# Fitting a Nanobody to a GNAT Acetyltransferase

How does a binder cover a surface that is both oily and charged? Our target, a GNAT family N-acetyltransferase from Enterobacteriaceae, sets aromatic and aliphatic side chains beside glutamates, a lysine and an arginine. Burying nonpolar groups generally pays, while stripping water from a charge costs energy unless a partner replaces it.

The target sequence: MSEFYSRAATVTDMPFIMGEFEDGARKGHFYEEILTSKVGKTFEQQLRLAIKTNEQGQYSGHFIYILLRRSDDKKVGLIWFCAALDPTGVPRLELRAVSVVKELRGKGYGSMLVSNMIA

The starting nanobody: QVQLQESGGGLVQAGGSLRLSCTYSGQTDSIIAMGWFRQAPGKERETVATIRFYRGRTQYADAVKGRFTISRDNAKDTVYLEMNSLKPEDTAVYYCASLDVFGGPNSFDNWGQGTQVTVSS

This is the structural model for those sequences.
Amino acid sequence: MSEFYSRAATVTDMPFIMGEFEDGARKGHFYEEILTSKVGKTFEQQLRLAIKTNEQGQYSGHFIYILLRRSDDKKVGLIWFCAALDPTGVPRLELRAVSVVKELRGKGYGSMLVSNMIA
Amino acid sequence: QVQLQESGGGLVQAGGSLRLSCTYSGQTDSIIAMGWFRQAPGKERETVATIRFYRGRTQYADAVKGRFTISRDNAKDTVYLEMNSLKPEDTAVYYCASLDVFGGPNSFDNWGQGTQVTVSS
């Protein structure tokens, strides 16, 4: 049985999600601009709307998944990708971000999460 | 939506200088970077210079390093391209563009109409 599982994000995950993006931004792994009040608020609002849209069974074009530890359901990672068209008009999923919590970094879980979501 | 307006283009002698301006307006709260791009007739559009809004980090194409400077005046919602030591090879339509935090990865999402720069020999 796998030690971890994943599910689609819900709006209740927003504190974890924003914590991971802000930590990544401080470490140079995500857009540092979200650390400013103006860009940060707009980013959070847009991401919340995308997640809420998906919860309602509608298509937002943005997909956020949470990685959880099975033993205690603790959130330990996330992946964000979006739908786009390449220059020839073929649909593609584009990776926007991947993050795992500090105690799991360097163990391949980020790569595993990307592999599981991208066919 | 973000609106971008370029100005400052024109005809200049080789060795001369020009300063391009790009004012941005509209839904600007999510802009994380802006850039100048150029396209000469029969050629692909190429990056000239970019500036990140956080800490003001800049990047330049090799062909313009040391000659061109990108800067931002946040109070005026304007990005500039100061072009010195201009060469005929710099002749192109120059475009301003912005990158949105929620837009596609590494893809400038909004573009101005462009301004012509012509450098005569």
């Amino acid at each position: 049985m796998s030690e971890f599982y994943s599910r689609a994000a819900t709006v209740t995950d927003m504190p974890f999600i924003m914590g991971e993006f802000e930590d990544g931004a401080r470490k140079g792994h995500f857009y540092e601009e979200i650390l400013t009040s103006k860009v940060g608020k707009t980013f959070e609002q847009q991401l919340r709307l995308a997640i809420k849209t998906n919860e309602q069974g509608q298509y937002s074009g943005h997909f956020i998944y949470i990685l959880l530890r099975r033993s205690d359901d603790k959130k330990v990672g996330l992946i964000w990708f979006c739908a786009a068209l390449d220059p020839t008009g073929v649909p593609r999923l584009e990776l926007r971000a991947v993050s795992v919590v500090k105690e799991l970094r360097g163990k391949g879980y980020g790569s595993m999460l990307v592999s599981n979501m991208i066919a | 939506q973000v609106q971008l307006q370029e100005s400052g283009g024109g005809l200049v002698q080789a060795g001369g200088s020009l300063r391009l301006s790009c004012t941005y307006s509209g839904q600007t709260d999510s802009i994380i970077a802006m850039g100048w791009f150029r396209q000469a007739p029969g050629k692909e559009r190429e990056t000239v210079a970019t500036i990140r809004f956080y800490r003001g980090r800049t990047q330049y194409a090799d062909a313009v390093k040391g000659r061109f400077t990108i800067s931002r005046d946040n109070a005026k919602d304007t990005v500039y391209l100061e072009m010195n030591s201009l060469k005929p090879e710099d002749t192109a339509v120059y475009y301003c563009a912005s990158l949105d935090v929620f837009g596609g990865p590494n893809s400038f999402d909004n573009w101005g109409q462009g301004t012509q720069v012509t450098v005569s020999s």

Residues are numbered sequentially along each chain, without an antibody numbering scheme. Every structure and binding effect here is computed, and none is measured at the bench. Each mutant carries one substitution in the binder and is compared with the baseline, the best design so far.

## The tip of CDR3

Binder Gly103 makes a backbone hydrogen bond to target Arg96. Would you rate Gly103 to Asn as positive, negative or null for affinity?

Prediction: Null, most likely. Asn only grazes target His62 and Arg96, while binder Pro105 trades target Glu94 for Tyr31. The rearrangement seems to bring no net benefit, and Gly stays.

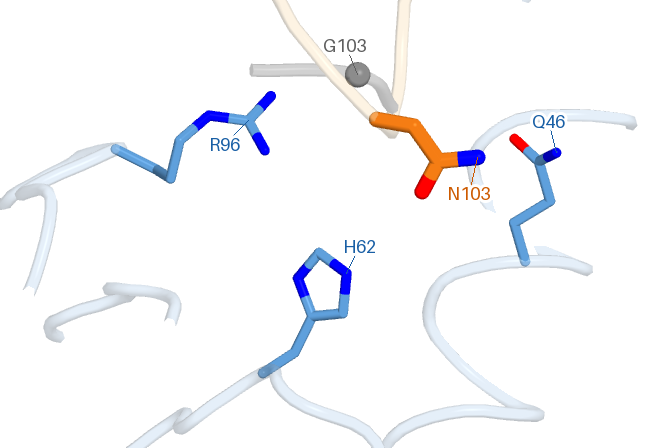
Gly103 to Asn near target Gln46, His62 and Arg96, with the old side chain gray, the new one orange and target residues blue. Only one of the repeated predictions is pictured each time, with dashes for its possible hydrogen bonds; the discussion ignores those that don't recur across predictions.

Binder Phe102 rests against target Phe43, Gln46, Leu47, His62 and Trp80. Does binding get worse or better with Phe102 to Gly?

Prediction: Worse, most likely. The mutant cannot be placed on the target with confidence. Removing the ring presumably leaves this largely nonpolar pocket empty.

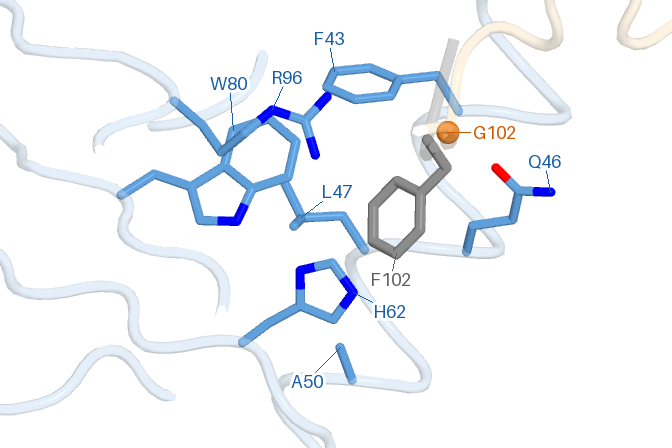
Phe102 to Gly, with target Phe43, Leu47, His62 and Trp80.

Take the same ring, with its five target partners. Does Phe102 to Met hurt or help binding?

Prediction: It helps greatly, and this mutant becomes the baseline. Met touches the same five residues, and the backbone of binder Gly103 gains a hydrogen bond to target Tyr31. Binder Arg55 loses its salt bridge to target Glu32, and binder Pro105 leaves target Glu94 and Arg96. A flexible, unbranched thioether may fill the pocket while letting the loop settle better than a rigid ring does.

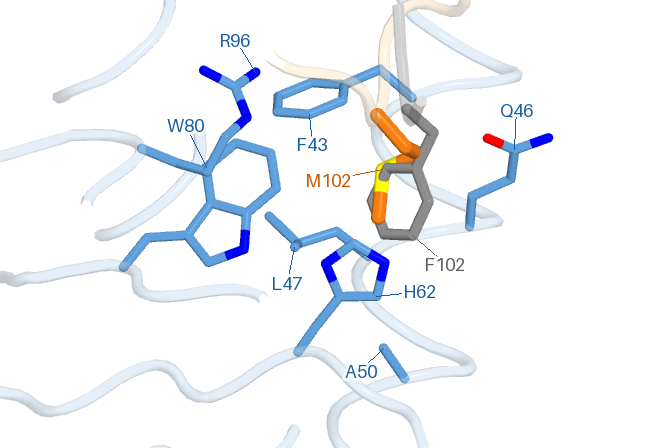
Phe102 to Met among target Phe43, Gln46, Leu47, His62 and Trp80.

## Where CDR3 meets CDR1

Binder Val101 lies against target Val39 and Phe43. Is Val101 to Pro positive, negative or null for affinity?

Prediction: Negative, most likely. Pro keeps both partners and adds target Tyr31 and Ile34, and binder Ser30 meets target Thr42. However, binder Tyr54 loses its backbone hydrogen bond to target Glu33, and binder Arg57 its salt bridge to target Glu32. Proline's constrained backbone may shift the binder at the expense of these polar contacts.

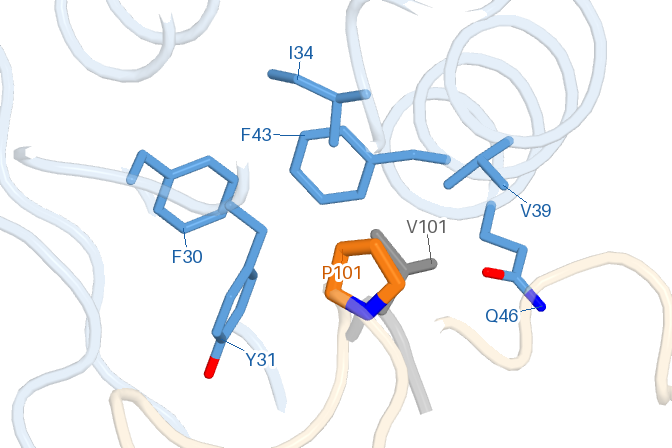
Val101 to Pro beside target Tyr31, Ile34, Val39 and Phe43.

Binder Asp100 only brushes target Tyr31 and Gln46. Can you tell me whether binding gets worse or better with Asp100 to Gly?

Prediction: Most likely neither. Gly still skims target Tyr31, and binder Arg55 replaces Arg57 in the salt bridge to target Glu32. The aspartate appears to contribute little, and the baseline stands.

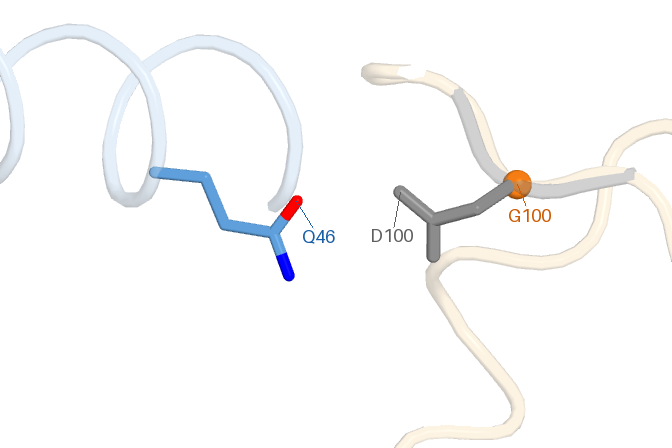
Asp100 to Gly near target Gln46.

In CDR1, binder Ile32 sits against target Tyr31 and Glu33. Would you say Ile32 to Lys hurts or helps binding?

Prediction: It hurts badly. No reliable bound arrangement emerges. A nearby glutamate does not guarantee a salt bridge, and Lys may put a charge where compact nonpolar packing is needed.

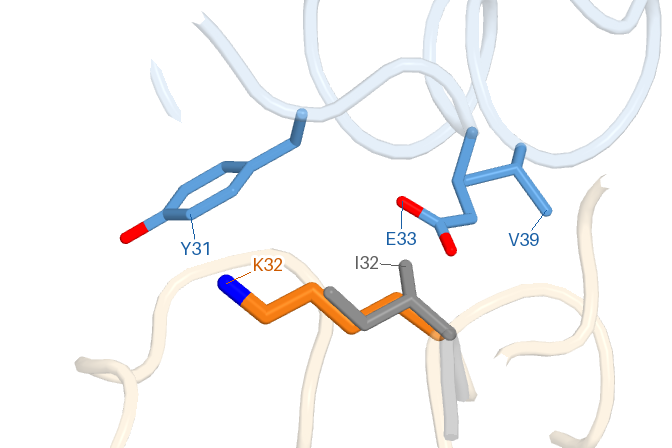
Ile32 to Lys, with target Tyr31, Glu33 and Val39.

Binder Met102 occupies the pocket of target Phe43, Gln46, Leu47, His62 and Trp80. How would you rate Met102 to Leu for affinity: positive, negative or null?

Prediction: Strongly negative, most likely. Leu misses target Leu47 but keeps the other partners. Backbone hydrogen bonds also disappear between binder Tyr54 and target Glu33, and between binder Gly104 and target Tyr31. Being nonpolar seems insufficient here, since the shorter, branched Leu probably has the wrong reach and shape.

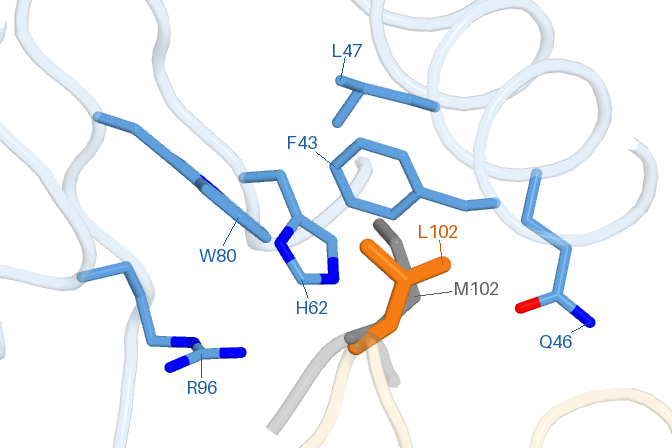
Met102 to Leu among target Phe43, Gln46, Leu47, His62 and Trp80.

Return to binder Asp100, at the fringe of target Tyr31 and Gln46. Is binding worse or better with Asp100 to Met?

Prediction: Most likely neither. Met hardly reaches target Tyr31, whose hydrogen bond to the binder backbone passes from Gly103 to Asn106. Binder Pro105 gains target Arg96, while binder Arg57 loses its salt bridge. The longer side chain apparently finds nothing to fill, and Asp stays.

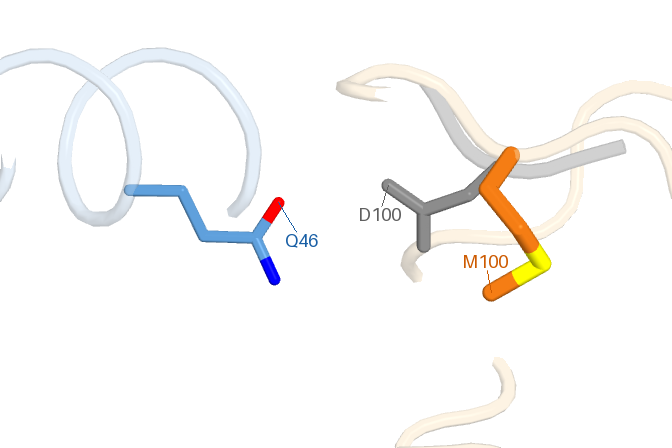
Asp100 to Met near target Gln46.

Binder Val101 still covers target Val39 and Phe43. Does Val101 to Gln hurt or help binding?

Prediction: It hurts a great deal. The modelled complex is too uncertain to read contacts from. Plausibly, the amide pays to shed water against two side chains that offer no hydrogen bond in return.

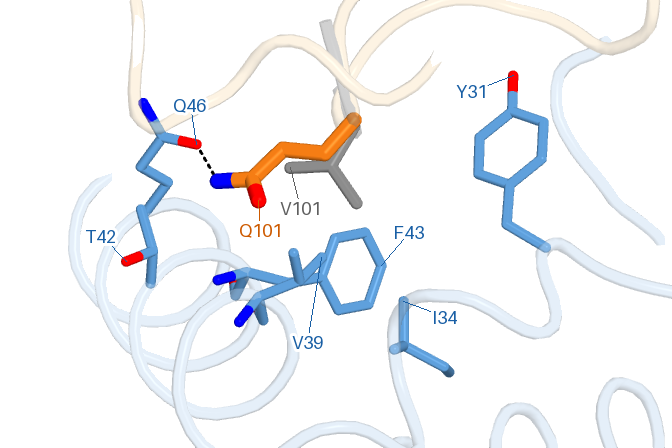
Val101 to Gln beside target Tyr31, Ile34, Val39 and Phe43.

Binder Ile31 makes glancing contact with target Val39. Is Ile31 to Val positive, negative or null for affinity?

Prediction: Null, most likely. Val has no consistent target partner, so the missing carbon probably matters little. We keep Ile.

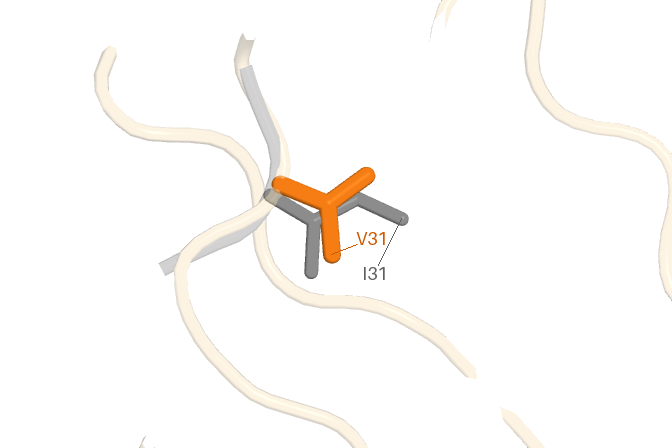
Ile31 to Val, with no target residue close enough to draw.

## The CDR3 turn beside target Arg96

Binder Gly104 hydrogen bonds through its backbone to target Tyr31. Does binding get worse or better with Gly104 to Tyr?

Prediction: Most likely neither. That bond goes, while the new Tyr and binder Pro105 both lean on target Arg96. The packing may simply offset the loss, and the baseline is unchanged.

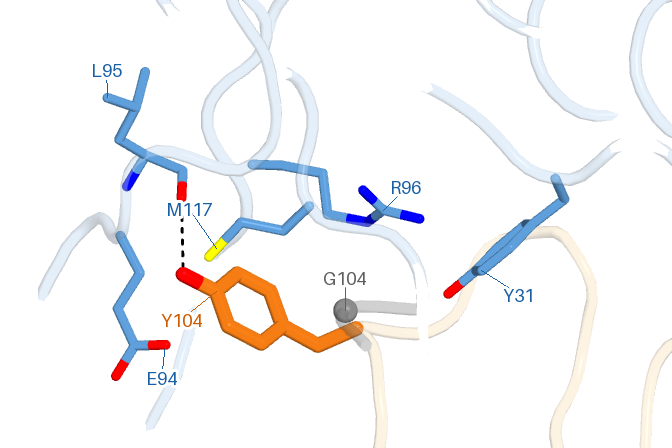
Gly104 to Tyr near target Tyr31, Glu94 and Arg96.

The backbone of binder Gly103 now bonds to both target Tyr31 and Arg96. On this baseline, does Gly103 to Asn hurt or help binding?

Prediction: It helps, and Asn103 joins Met102 in the baseline. Both backbone bonds persist, so the contacts do not explain the gain. Asn may restrict a floppy turn while tolerating glycine-like backbone angles. The same substitution is neutral beside Phe102, which suggests that its value depends on its neighbor.

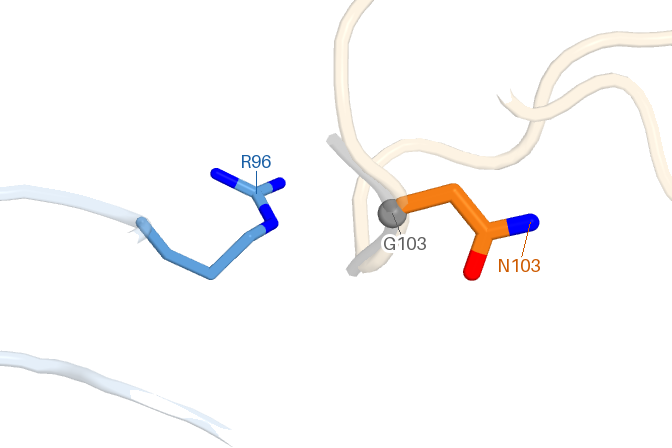
Gly103 to Asn beside target Arg96.

## Across the three loops

In CDR2, binder Tyr54 covers target Glu32, Glu33 and Thr36, and its backbone bonds to Glu33. Would you rate Tyr54 to Leu as positive, negative or null for affinity?

Prediction: Null, most likely. Leu still covers both glutamates but loses target Thr36 and the backbone bond. Binder Phe53 also loses its backbone bond to target Glu33, and binder Arg57 its salt bridge. These contacts may be worth little where water can replace them. Tyr stays.

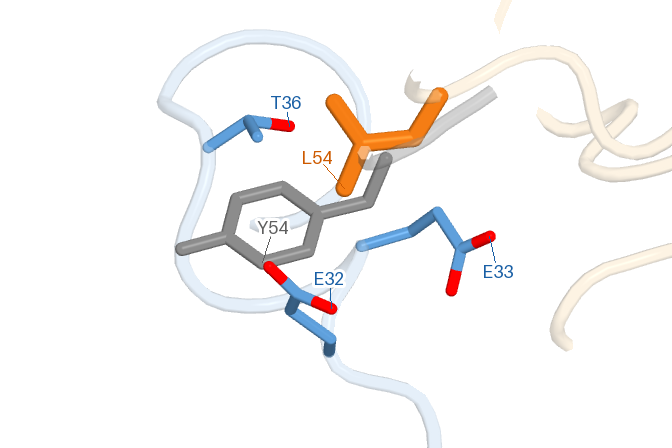
Tyr54 to Leu, with target Glu32, Glu33 and Thr36.

Binder Val101 remains against target Val39 and Phe43. With Asn103 in the binder, is binding worse or better with Val101 to Pro?

Prediction: Much worse, most likely. Pro touches target Ile34 and Phe43, leaving target Val39 to binder Ile32. Binder Phe53 and Tyr54 lose their backbone bonds to target Glu33, as does binder Asn103 to target Tyr31. Again, proline seems to disturb the fit beyond its own position.

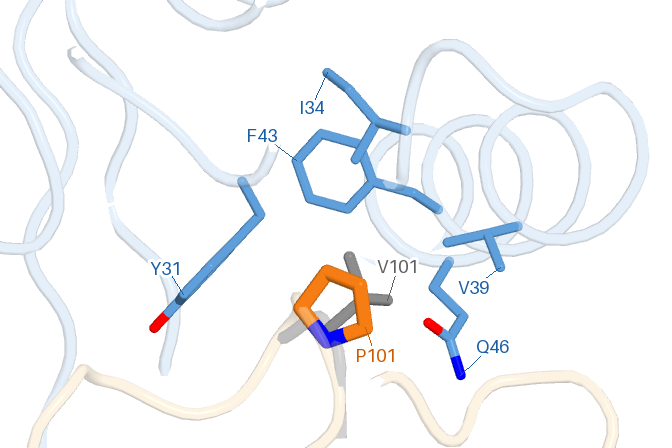
Val101 to Pro near target Tyr31, Ile34, Val39 and Phe43.

In CDR1, binder Asp29 lies against target Lys38. Would you say Asp29 to Trp hurts or helps binding?

Prediction: It hurts severely. Trp contacts target Lys38 and Thr42, while binder Phe53 loses its bond to target Glu33. A small acid probably suits the lysine's positive charge better than a bulky, neutral ring does.

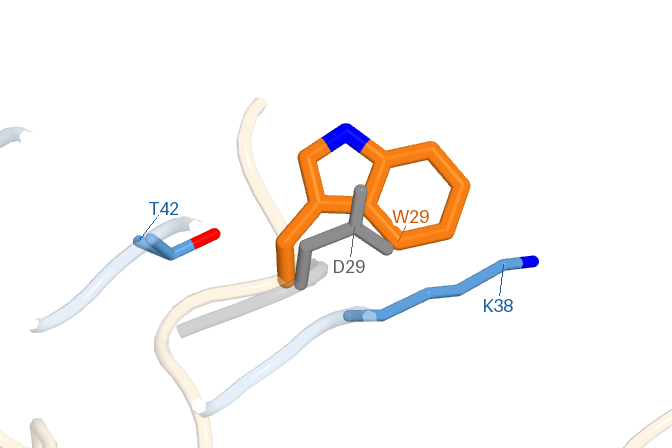
Asp29 to Trp beside target Lys38 and Thr42.

## CDR3 between target Tyr31 and Arg96

Binder Gly104 holds its backbone bond to target Tyr31. Is Gly104 to Pro positive, negative or null for affinity?

Prediction: Null, most likely. Pro retains the bond and meets target Arg96, while binder Pro105 settles against target Tyr31. The turn appears to accept the ring without profiting from it, so Gly stays.

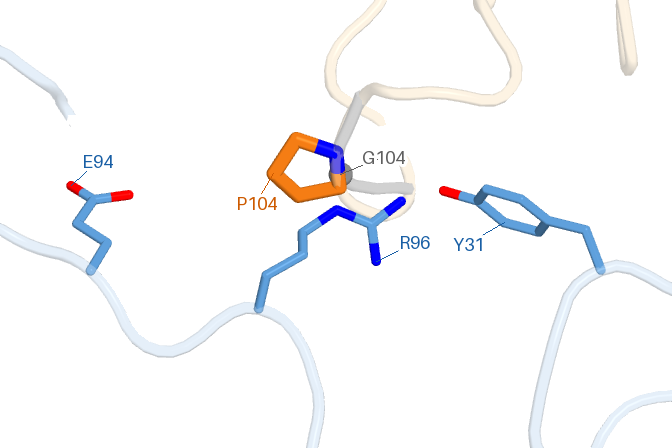
Gly104 to Pro, with target Tyr31, Glu94 and Arg96.

Start from that same glycine, bonded to target Tyr31. Does binding get worse or better with Gly104 to Ile?

Prediction: Worse, most likely. Ile also keeps the bond and touches target Arg96. Binder Phe53 loses its bond to target Glu33, but that also happens in the neutral Leu54 mutant, so the contacts leave the result unexplained. Perhaps branching next to the backbone strains the turn in a way that Tyr and Pro do not.

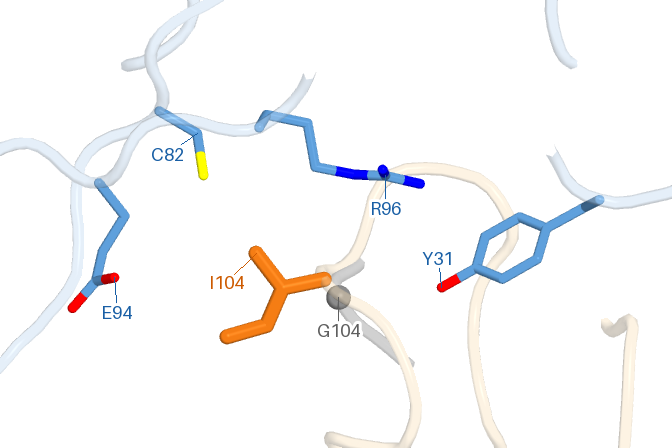
Gly104 to Ile near target Tyr31, Cys82, Glu94 and Arg96.

## The whole interface

The best design carries Phe102 to Met and Gly103 to Asn. It is predicted to bind far better than the starting nanobody, although confidence in its modelled interface is only moderate.

Its sequence: QVQLQESGGGLVQAGGSLRLSCTYSGQTDSIIAMGWFRQAPGKERETVATIRFYRGRTQYADAVKGRFTISRDNAKDTVYLEMNSLKPEDTAVYYCASLDVMNGPNSFDNWGQGTQVTVSS

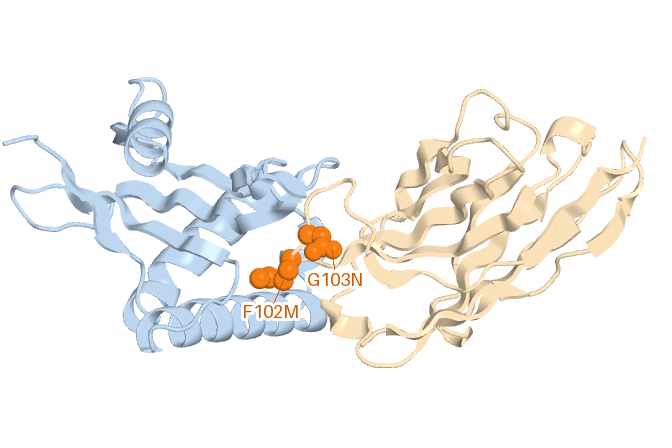
The final complex, with the target pale blue, the binder pale orange and the side chains that differ from the start as orange spheres.

So what does this target want? The predictions favor a long, flexible, nonpolar Met at binder position 102, reaching target Leu47 in the pocket lined by Phe43, His62 and Trp80. They favor compact nonpolar packing from binder Val101 and Ile32, and a small acid, binder Asp29, beside target Lys38. Alongside Met102 they prefer Asn103, in a turn whose backbone bonds to target Tyr31 and Arg96. Binder Arg52 and Arg57 pair with target Glu33 and Glu32, though no mutant tests them directly.

Binder positions 31, 54 and 100 appear tolerant of the substitutions tried, and Gly suffices at 104. The predictions argue against Gly or Leu at 102, Pro or Gln at 101, Lys at 32, Trp at 29 and Ile at 104. Throughout, they favor a side chain matched in shape and polarity over one that merely touches more of the target.